Biochemist: How does an antibody hold a surface where acidic side chains crowd a helix and its neighbouring loop, with some arginines and hydrophobic residues alongside? The target is an anti-anti-sigma factor from an unclassified Streptomyces, and the binder is an Fv, its heavy (HC) and light (LC) chains each numbered sequentially.

Target: MTDAPPARILRLSSTLIGPDALKITVRGELDVDSAPEFQDAVAEQLTAHAGLRSLHVDCGGLALCDSMGLSALLMVHRRTSTLGVRLHLEERPPALDRLLTVTGTLEHLTAPPVPPRLPLH

Starting Fv: VH: EVKLVESGGGLVQPGGSLSLSCAASGFTFSDMYMTWVRQPPGKALEWLALIRSEANGDTTEYSASVKGRFTISRDNSQSILYLQMNALRAEDSATYYCTRFSLLESKYDYWGQGTTLTVSS VL: DIQMTQSPASLSVSVGETVTITCRATKNIRKRLAWYQQKQGRSPQLLVYAADELADGVPSRFSGSGSGTQFSLRINSLQSEDFGNYYCQHRSYLRATFGGGTKLEIK

A model of the two together, with the target as the first chain:
Amino acid sequence: MTDAPPARILRLSSTLIGPDALKITVRGELDVDSAPEFQDAVAEQLTAHAGLRSLHVDCGGLALCDSMGLSALLMVHRRTSTLGVRLHLEERPPALDRLLTVTGTLEHLTAPPVPPRLPLH
Amino acid sequence: EVKLVESGGGLVQPGGSLSLSCAASGFTFSDMYMTWVRQPPGKALEWLALIRSEANGDTTEYSASVKGRFTISRDNSQSILYLQMNALRAEDSATYYCTRFSLLESKYDYWGQGTTLTVSS
Amino acid sequence: DIQMTQSPASLSVSVGETVTITCRATKNIRKRLAWYQQKQGRSPQLLVYAADELADGVPSRFSGSGSGTQFSLRINSLQSEDFGNYYCQHRSYLRATFGGGTKLEIK
């Protein structure tokens, strides 16, 4: 019954870290109440920064991620994949790594893209 | 400076219709979520409707009390928020405020001065 | 469906006094609570968000506290401009719920 540190509302910030790379910093809780906010914010940033090659989500300030939070990460991954944008989940807290491992989603969310194969004649 | 100015309030008979507008200046209007909130005389504030940013498709949300009767919309080229109100009832009598919602900071940060609707026979 | 109950409904106090108003939620809302000030005939102004963070330009005599279901707004050393109505607000995603308000009057 021991709880995590006091809960905080979800806070997001974004910064270009290169000409085609955007970093979104996530602080607070990603759960049923905030997951739609996270998805909306990512969609807005992807639209505002057309031509990105990578999106870096810094999870270091993430205090909670439950099953709804995981669903939001999966939806973001789907959107970035559709746009050809590589998703990076960085600074993952141990609790997030455990969630991703237990649910079998870690490799899906963190695997590098498959390199293009050489064309056959 | 950020400025929000509502207009269009007045006296309407029950069953009537009225359109409110909110002129916005001092910020990039199309980047922001916009919200209508009302306050009946001497009573508490009531959230009514929200419209998302252009990047999130100008999609809408409504409270149960007004869904089907009220329509929120926006003209992003002129920076004007609208509330079309149909099938008005006496309990719709209130001061109506527009307010700006910052998605990344997760707060309502600016409010207009309000415009007053009275519904009576 | 979350309801917010404010207390007291009204207070009659003098300039220089310290007051605390409270807001109770019907279920755990963590720190998803804001406080607004509304002076007579004016629009609401944000005072506190995330339960305990002061909005820009708000005097330090205001402070918010609480988490879960119980929240407080404290106003130290009341000034004449502090009289008016105070509302708490919870927001879940895009939908907001306001408390019933607390009227702060000069004694």
């Amino acid at each position: 019954m021991t709880d995590a540190p006091p809960a905080r509302i979800l806070r997001l910030s974004s910064t270009l870290i290169g000409p085609d790379a955007l970093k979104i910093t996530v602080r607070g809780e990603l759960d049923v109440d905030s997951a739609p906010e996270f998805q909306d914010a990512v969609a807005e940033q992807l639209t505002a920064h057309a031509g990105l090659r990578s999106l870096h989500v810094d999870c270091g300030g993430l205090a909670l991620c439950d099953s709804m939070g995981l669903s939001a990460l999966l939806m973001v991954h789907r959107r970035t994949s559709t746009l050809g944008v590589r998703l990076h989940l960085e600074e993952r807290p141990p609790a997030l790594d455990r969630l991703l491992t237990v649910t079998g989603t870690l490799e899906h969310l963190t695997a590098p893209p498959v390199p293009p194969r050489l064309p056959l004649h | 400076e950020v400025k929000l100015v509502e207009s269009g309030g007045g006296l309407v008979q029950p069953g009537g219709s009225l359109s409110l507008s909110c002129a916005a200046s001092g910020f990039t209007f199309s980047d922001m979520y916009m919200t209508w909130v009302r306050q009946p005389p001497g009573k508490a504030l009531e959230w009514l409707a929200l419209i998302r940013s252009e990047a999130n498709g100008d999609t809408t949300e409504y409270s149960a009390s007004v869904k089907g009767r009220f329509t929120i919309s926006r003209d992003n080229s002129q920076s004007i928020l609208y509330l079309q109100m149909n099938a008005l009832r006496a309990e719709d009598s209130a001061t109506y405020y527009c307010t700006r919602f910052s998605l990344l900071e997760s707060k309502y940060d600016y409010w207009g001065q309000g415009t007053t609707l009275t519904v009576s026979s | 469906d979350i309801q917010m109950t404010q207390s007291p409904a009204s207070l009659s106090v003098s300039v220089g006094e310290t007051v605390t108003i409270t807001c109770r939620a019907t279920k755990n809302i963590r720190k998803r609570l804001a406080w607004y000030q509304q002076k007579q005939g004016r629009s609401p102004q944000l005072l506190v968000y995330a339960a305990d963070e002061l909005a820009d330009g708000v005097p330090s005599r205001f402070s918010g506290s609480g988490s879960g279901t119980q929240f407080s707004l404290r106003i130290n050393s009341l000034q004449s401009e502090d009289f008016g109505n105070y509302y708490c607000q919870h927001r879940s995603y895009l939908r907001a719920t306001f408390g019933g308000g607390t009227k702060l009057e000069i004694k």

Structural biologist: Burying carboxylates generally requires opposite charges or hydrogen bond donors. All structures and outcomes here are computed, and none is measured.

Biochemist: What does HC D31N, in CDR-H1, do?

Structural biologist: It gives a predicted gain and becomes the running best. Asp31 only grazes target Glu44, while Asn31 grazes Glu44 and Ala48. HC Ser53 gains packing against Glu44, and LC Tyr93 a backbone hydrogen bond with Glu37. Removing a negative charge beside an acidic helix probably eases repulsion.

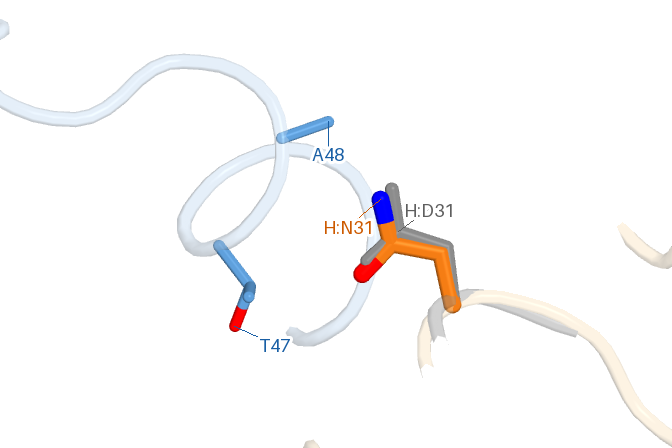
HC D31N near target Thr47 and Ala48, with the old binder overlaid on the new pose, the old side chain gray, the new orange and target residues blue. These views use one predicted model apiece and draw its polar contacts as dashes; the text goes by what most predictions agree on, which may be fewer bonds.

Biochemist: And LC A50I in CDR-L2 with LC Y93I in CDR-L3?

Structural biologist: A large predicted loss. In the running best, Ala50 rests against target Ile9, while Tyr93 lies across Pro36, Glu37 and Asp40 and hydrogen bonds to Asp40. Isoleucine has neither ring nor hydroxyl, but the variant cannot be placed reliably, so the cause is uncertain.

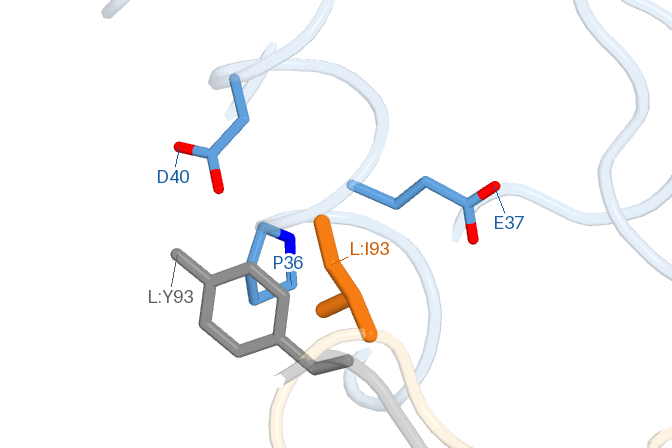
LC Y93I with target Pro36, Glu37 and Asp40.

Biochemist: What about HC A55Y in CDR-H2 with LC Y93R?

Structural biologist: These are expected to reduce affinity sharply. Tyr55 meets target Glu44 and Thr47, as alanine does. Arg93 leaves the tyrosine's site for Val32 and Asp33, making a main-chain hydrogen bond with Asp33, and LC Arg32 loses its salt bridge to Glu37. Positive charge alone apparently does not ensure a fit.

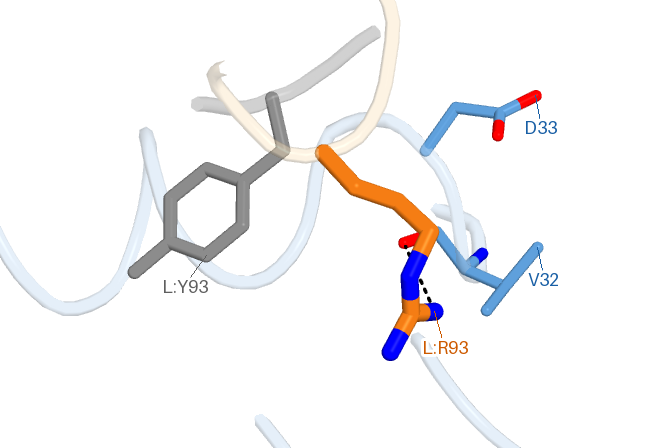
LC Y93R with target Val32 and Asp33, the old binder overlaid on the new pose.

Biochemist: How does HC N31L with HC A55F fare?

Structural biologist: The predicted loss is large. Leu31 stays peripheral, and Phe55 keeps target Thr47 but loses Glu44. Although LC Arg32 gains salt bridges to Asp31 and Asp33, HC Ser53 stops packing on Glu44 and HC Asn56 loses its hydrogen bond to Asp40's backbone. The ring may displace CDR-H2, though it is not tested alone.

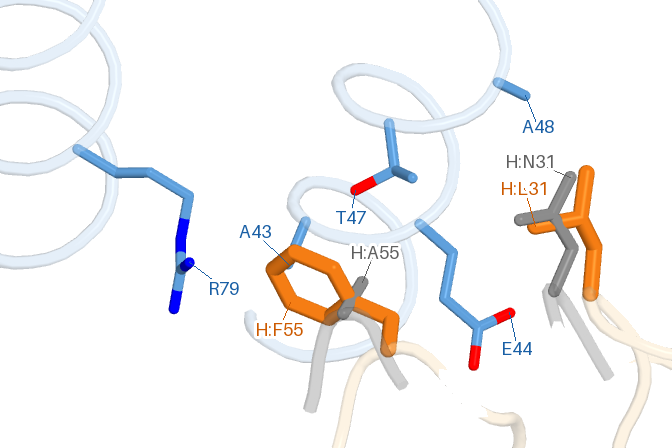
HC A55F and N31L with target Ala43, Glu44, Thr47, Ala48 and Arg79.

Biochemist: Suppose we combine HC N56D, in CDR-H2, with LC Y93L.

Structural biologist: Expected affinity falls steeply, and no trustworthy pose emerges. Aspartate cannot donate Asn56's hydrogen bond to the backbone of target Asp40, and leucine lacks the hydroxyl that reaches its side chain. Either could matter.

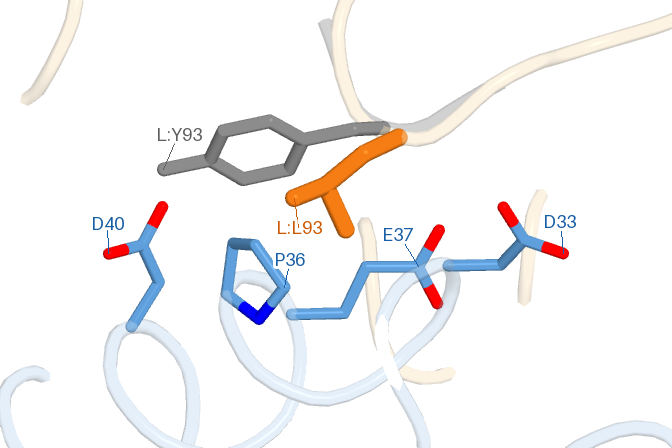
LC Y93L with target Asp33, Pro36, Glu37 and Asp40, the variant overlaid on the earlier design's pose.

Biochemist: And HC L103I in CDR-H3 with LC K31Y in CDR-L1?

Structural biologist: Predicted binding is essentially unchanged, so neither is kept. Ile103 retains leucine's contacts with target Asp40 and Ala41 and adds Glu37. Lys31 only brushes Ile9, whereas Tyr31 lies against Pro6, Ala7 and Arg8. The added contact brings no evident benefit.

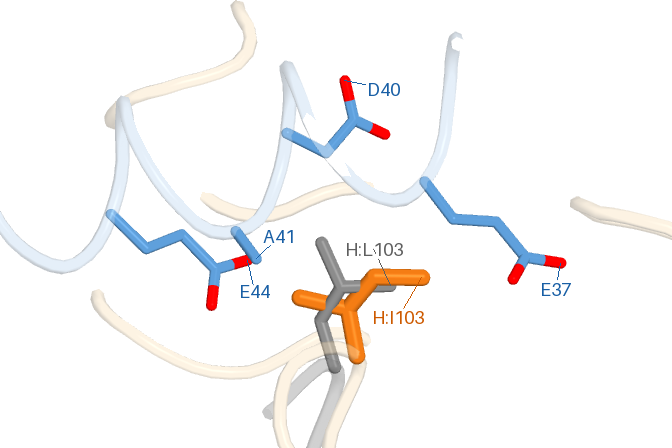
HC L103I with target Glu37, Asp40, Ala41 and Glu44.

Biochemist: What happens with HC S53H, in CDR-H2?

Structural biologist: Alone, it brings a large predicted loss. Ser53 sits against target Glu44 and hydrogen bonds to it. An imidazole may be too bulky there, but the variant's placement is too uncertain to show that.

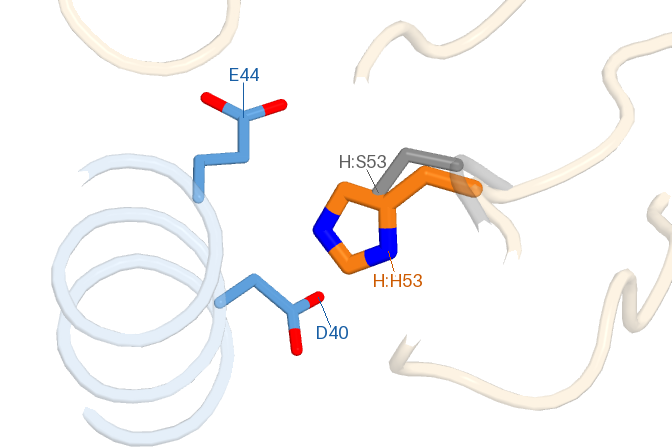
HC S53H with target Asp40 and Glu44.

Biochemist: What of LC E53D in CDR-L2, together with LC Y93L?

Structural biologist: This design is expected to reduce affinity greatly and has no dependable pose. Glu53 pairs with target Arg11, which the shorter aspartate might not reach. However, Tyr93's helix contacts are also at stake, so the effects cannot be separated.

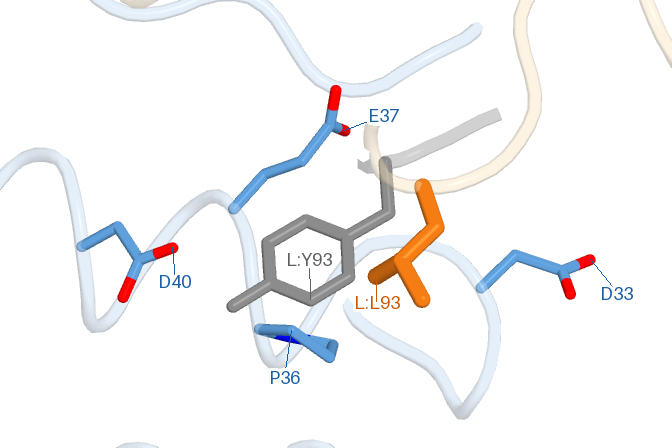
LC Y93L with target Asp33, Pro36, Glu37 and Asp40.

Biochemist: And LC Y93W by itself?

Structural biologist: That is a predicted loss. Tryptophan still covers target Pro36, Glu37 and Asp40, but the hydrogen bonds to Glu37 and Asp40 disappear. This suggests that aromatic packing supplies only part of what tyrosine offers.

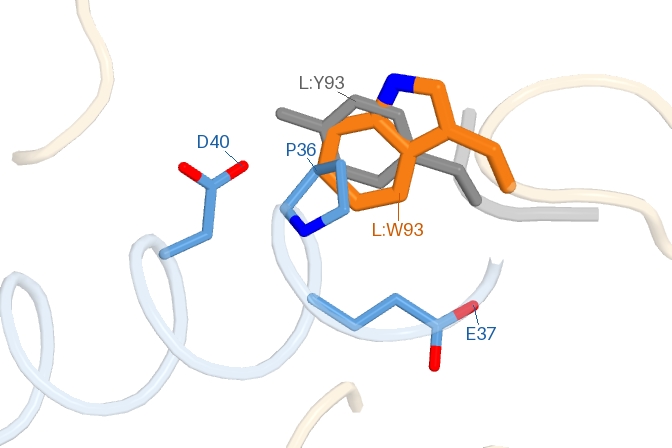
LC Y93W with target Pro36, Glu37 and Asp40.

Biochemist: How about LC R30K with LC K31E, both in CDR-L1?

Structural biologist: They are expected to enhance affinity, and both join the running best. Lys30 keeps arginine's salt bridges to target Glu29 and Asp31, though not Asp33. Both new side chains nestle against Arg8 and Ile9, while LC Arg32 lets go of Glu37. Glutamate may suit Arg8's neighbourhood better than lysine, but neither mutation can take sole credit.

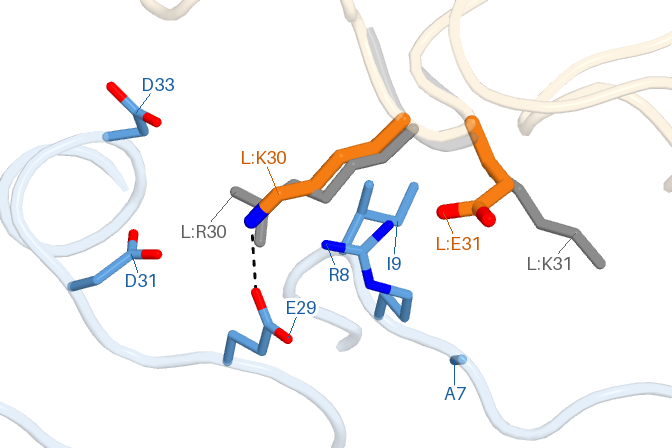
LC R30K and K31E with target Ala7, Arg8, Ile9, Glu29, Asp31 and Asp33.

Biochemist: What follows from HC A55D with HC N56H?

Structural biologist: A predicted loss. Asp55 trades packing on target Glu44 and Thr47 for a salt bridge with Arg79. His56 hydrogen bonds to Asp40 but lacks asparagine's bonds to that residue's backbone and to Glu44. HC Ser53 loses Glu44 too. The new ion pair seemingly cannot repay the disrupted network.

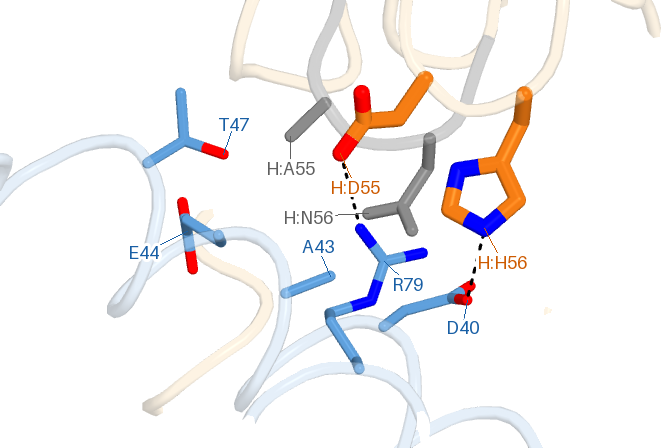
HC A55D and N56H with target Asp40, Ala43, Glu44, Thr47 and Arg79.

Biochemist: And HC Y33F in CDR-H1 with LC R91S in CDR-L3?

Structural biologist: Together they cause a large predicted loss. Phe33 lacks tyrosine's hydrogen bond to target Asp40 and only skims the helix. Ser91 gives up arginine's salt bridge to Glu37 and finds no lasting contact. Each removes a carboxylate's partner, so both plausibly contribute.

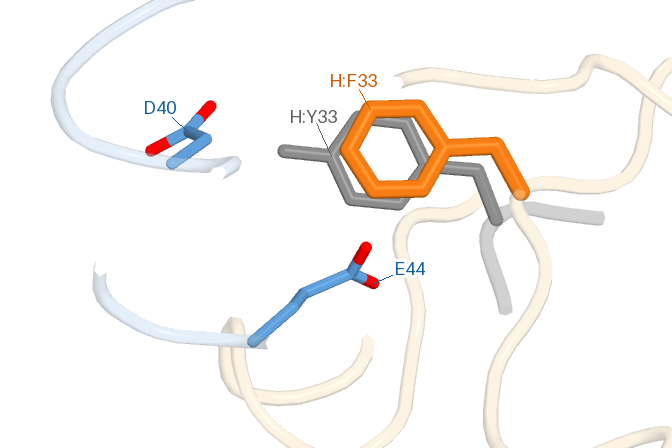
HC Y33F with target Asp40 and Glu44.

Biochemist: What about HC M32Y in CDR-H1 with HC R52K in CDR-H2?

Structural biologist: The pair yields a predicted gain and enters the running best. Neither Met32 nor Tyr32 steadily touches the target, and Lys52 preserves the salt bridge to Asp40. Elsewhere, HC Tyr33 gains target Glu44, HC Leu104 gains Gln45, and LC Asp52 pairs with Arg11. The mutated residues' own contacts do not explain the result; the loops may settle differently.

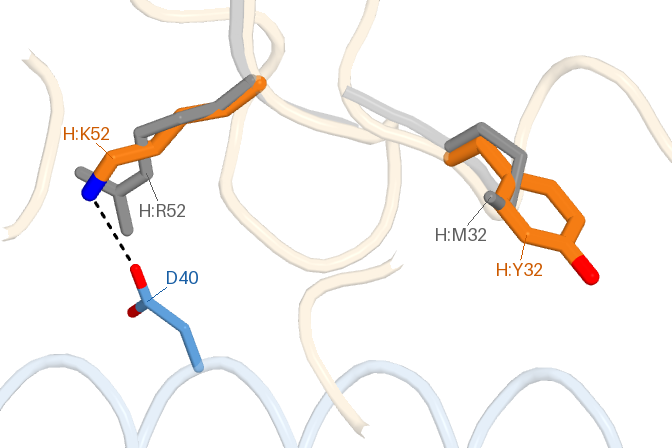
HC R52K and M32Y with target Asp40.

Biochemist: And HC K52R with HC L104W, in CDR-H3?

Structural biologist: That is expected to reduce affinity. Arg52 still pairs with target Asp40. Trp104 adds Ile24 and Ala41 to leucine's contacts with Leu12, Ser13, Ser14 and Gln45, but HC Tyr33, Ser53 and Leu103 all stop packing against Glu44. Either larger side chain could be shifting the heavy chain.

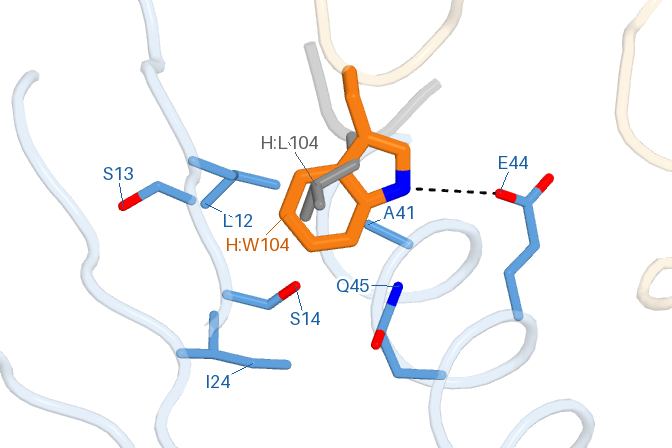
HC L104W with target Leu12, Ser13, Ser14, Ile24, Ala41, Glu44 and Gln45.

Biochemist: Which design is best overall?

Structural biologist: The one carrying HC D31N, M32Y and R52K with LC R30K and K31E. It shows a large predicted gain over the start, with a confidently modelled interface.

Final Fv: VH: EVKLVESGGGLVQPGGSLSLSCAASGFTFSNYYMTWVRQPPGKALEWLALIKSEANGDTTEYSASVKGRFTISRDNSQSILYLQMNALRAEDSATYYCTRFSLLESKYDYWGQGTTLTVSS VL: DIQMTQSPASLSVSVGETVTITCRATKNIKERLAWYQQKQGRSPQLLVYAADELADGVPSRFSGSGSGTQFSLRINSLQSEDFGNYYCQHRSYLRATFGGGTKLEIK

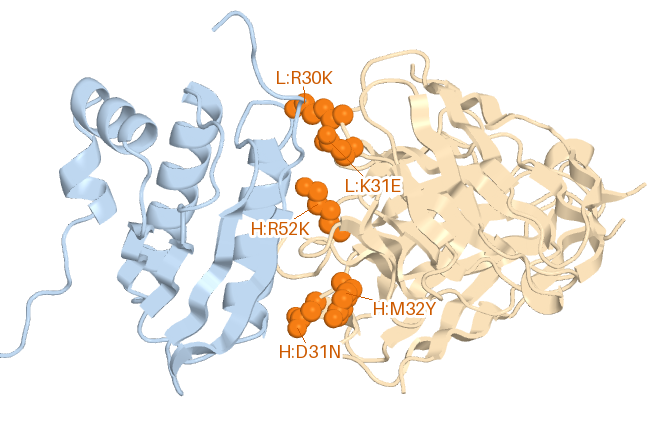
The final complex, with the target pale blue, the binder pale orange and side chains that differ from the start as orange spheres.

Biochemist: So what does this target want?

Structural biologist: The predictions favor well-placed partners for its carboxylates. Target Asp40 takes hydrogen bonds from HC Tyr33, HC Asn56 and LC Tyr93, plus a salt bridge from HC Lys52. Glu44 suits the small hydroxyl side chain of HC Ser53, Glu37 pairs with LC Arg32 and Arg91, and the acidic loop meets LC Lys30.

Around the target's basic strand and adjoining loop, the preference reverses: LC Asp52 and Glu53 meet Arg11, and LC Glu31 lies by Arg8. HC Leu103 and Leu104 supply aliphatic packing.

The predictions argue against replacing LC Tyr93, enlarging HC Ser53 or having an acid at HC position 31. Less certainly, since those mutations come in pairs, they discourage bulk at HC positions 55 and 104 and removing donors around Asp40. Extra contacts seem a poor trade when they loosen the hold on Asp40 and Glu44.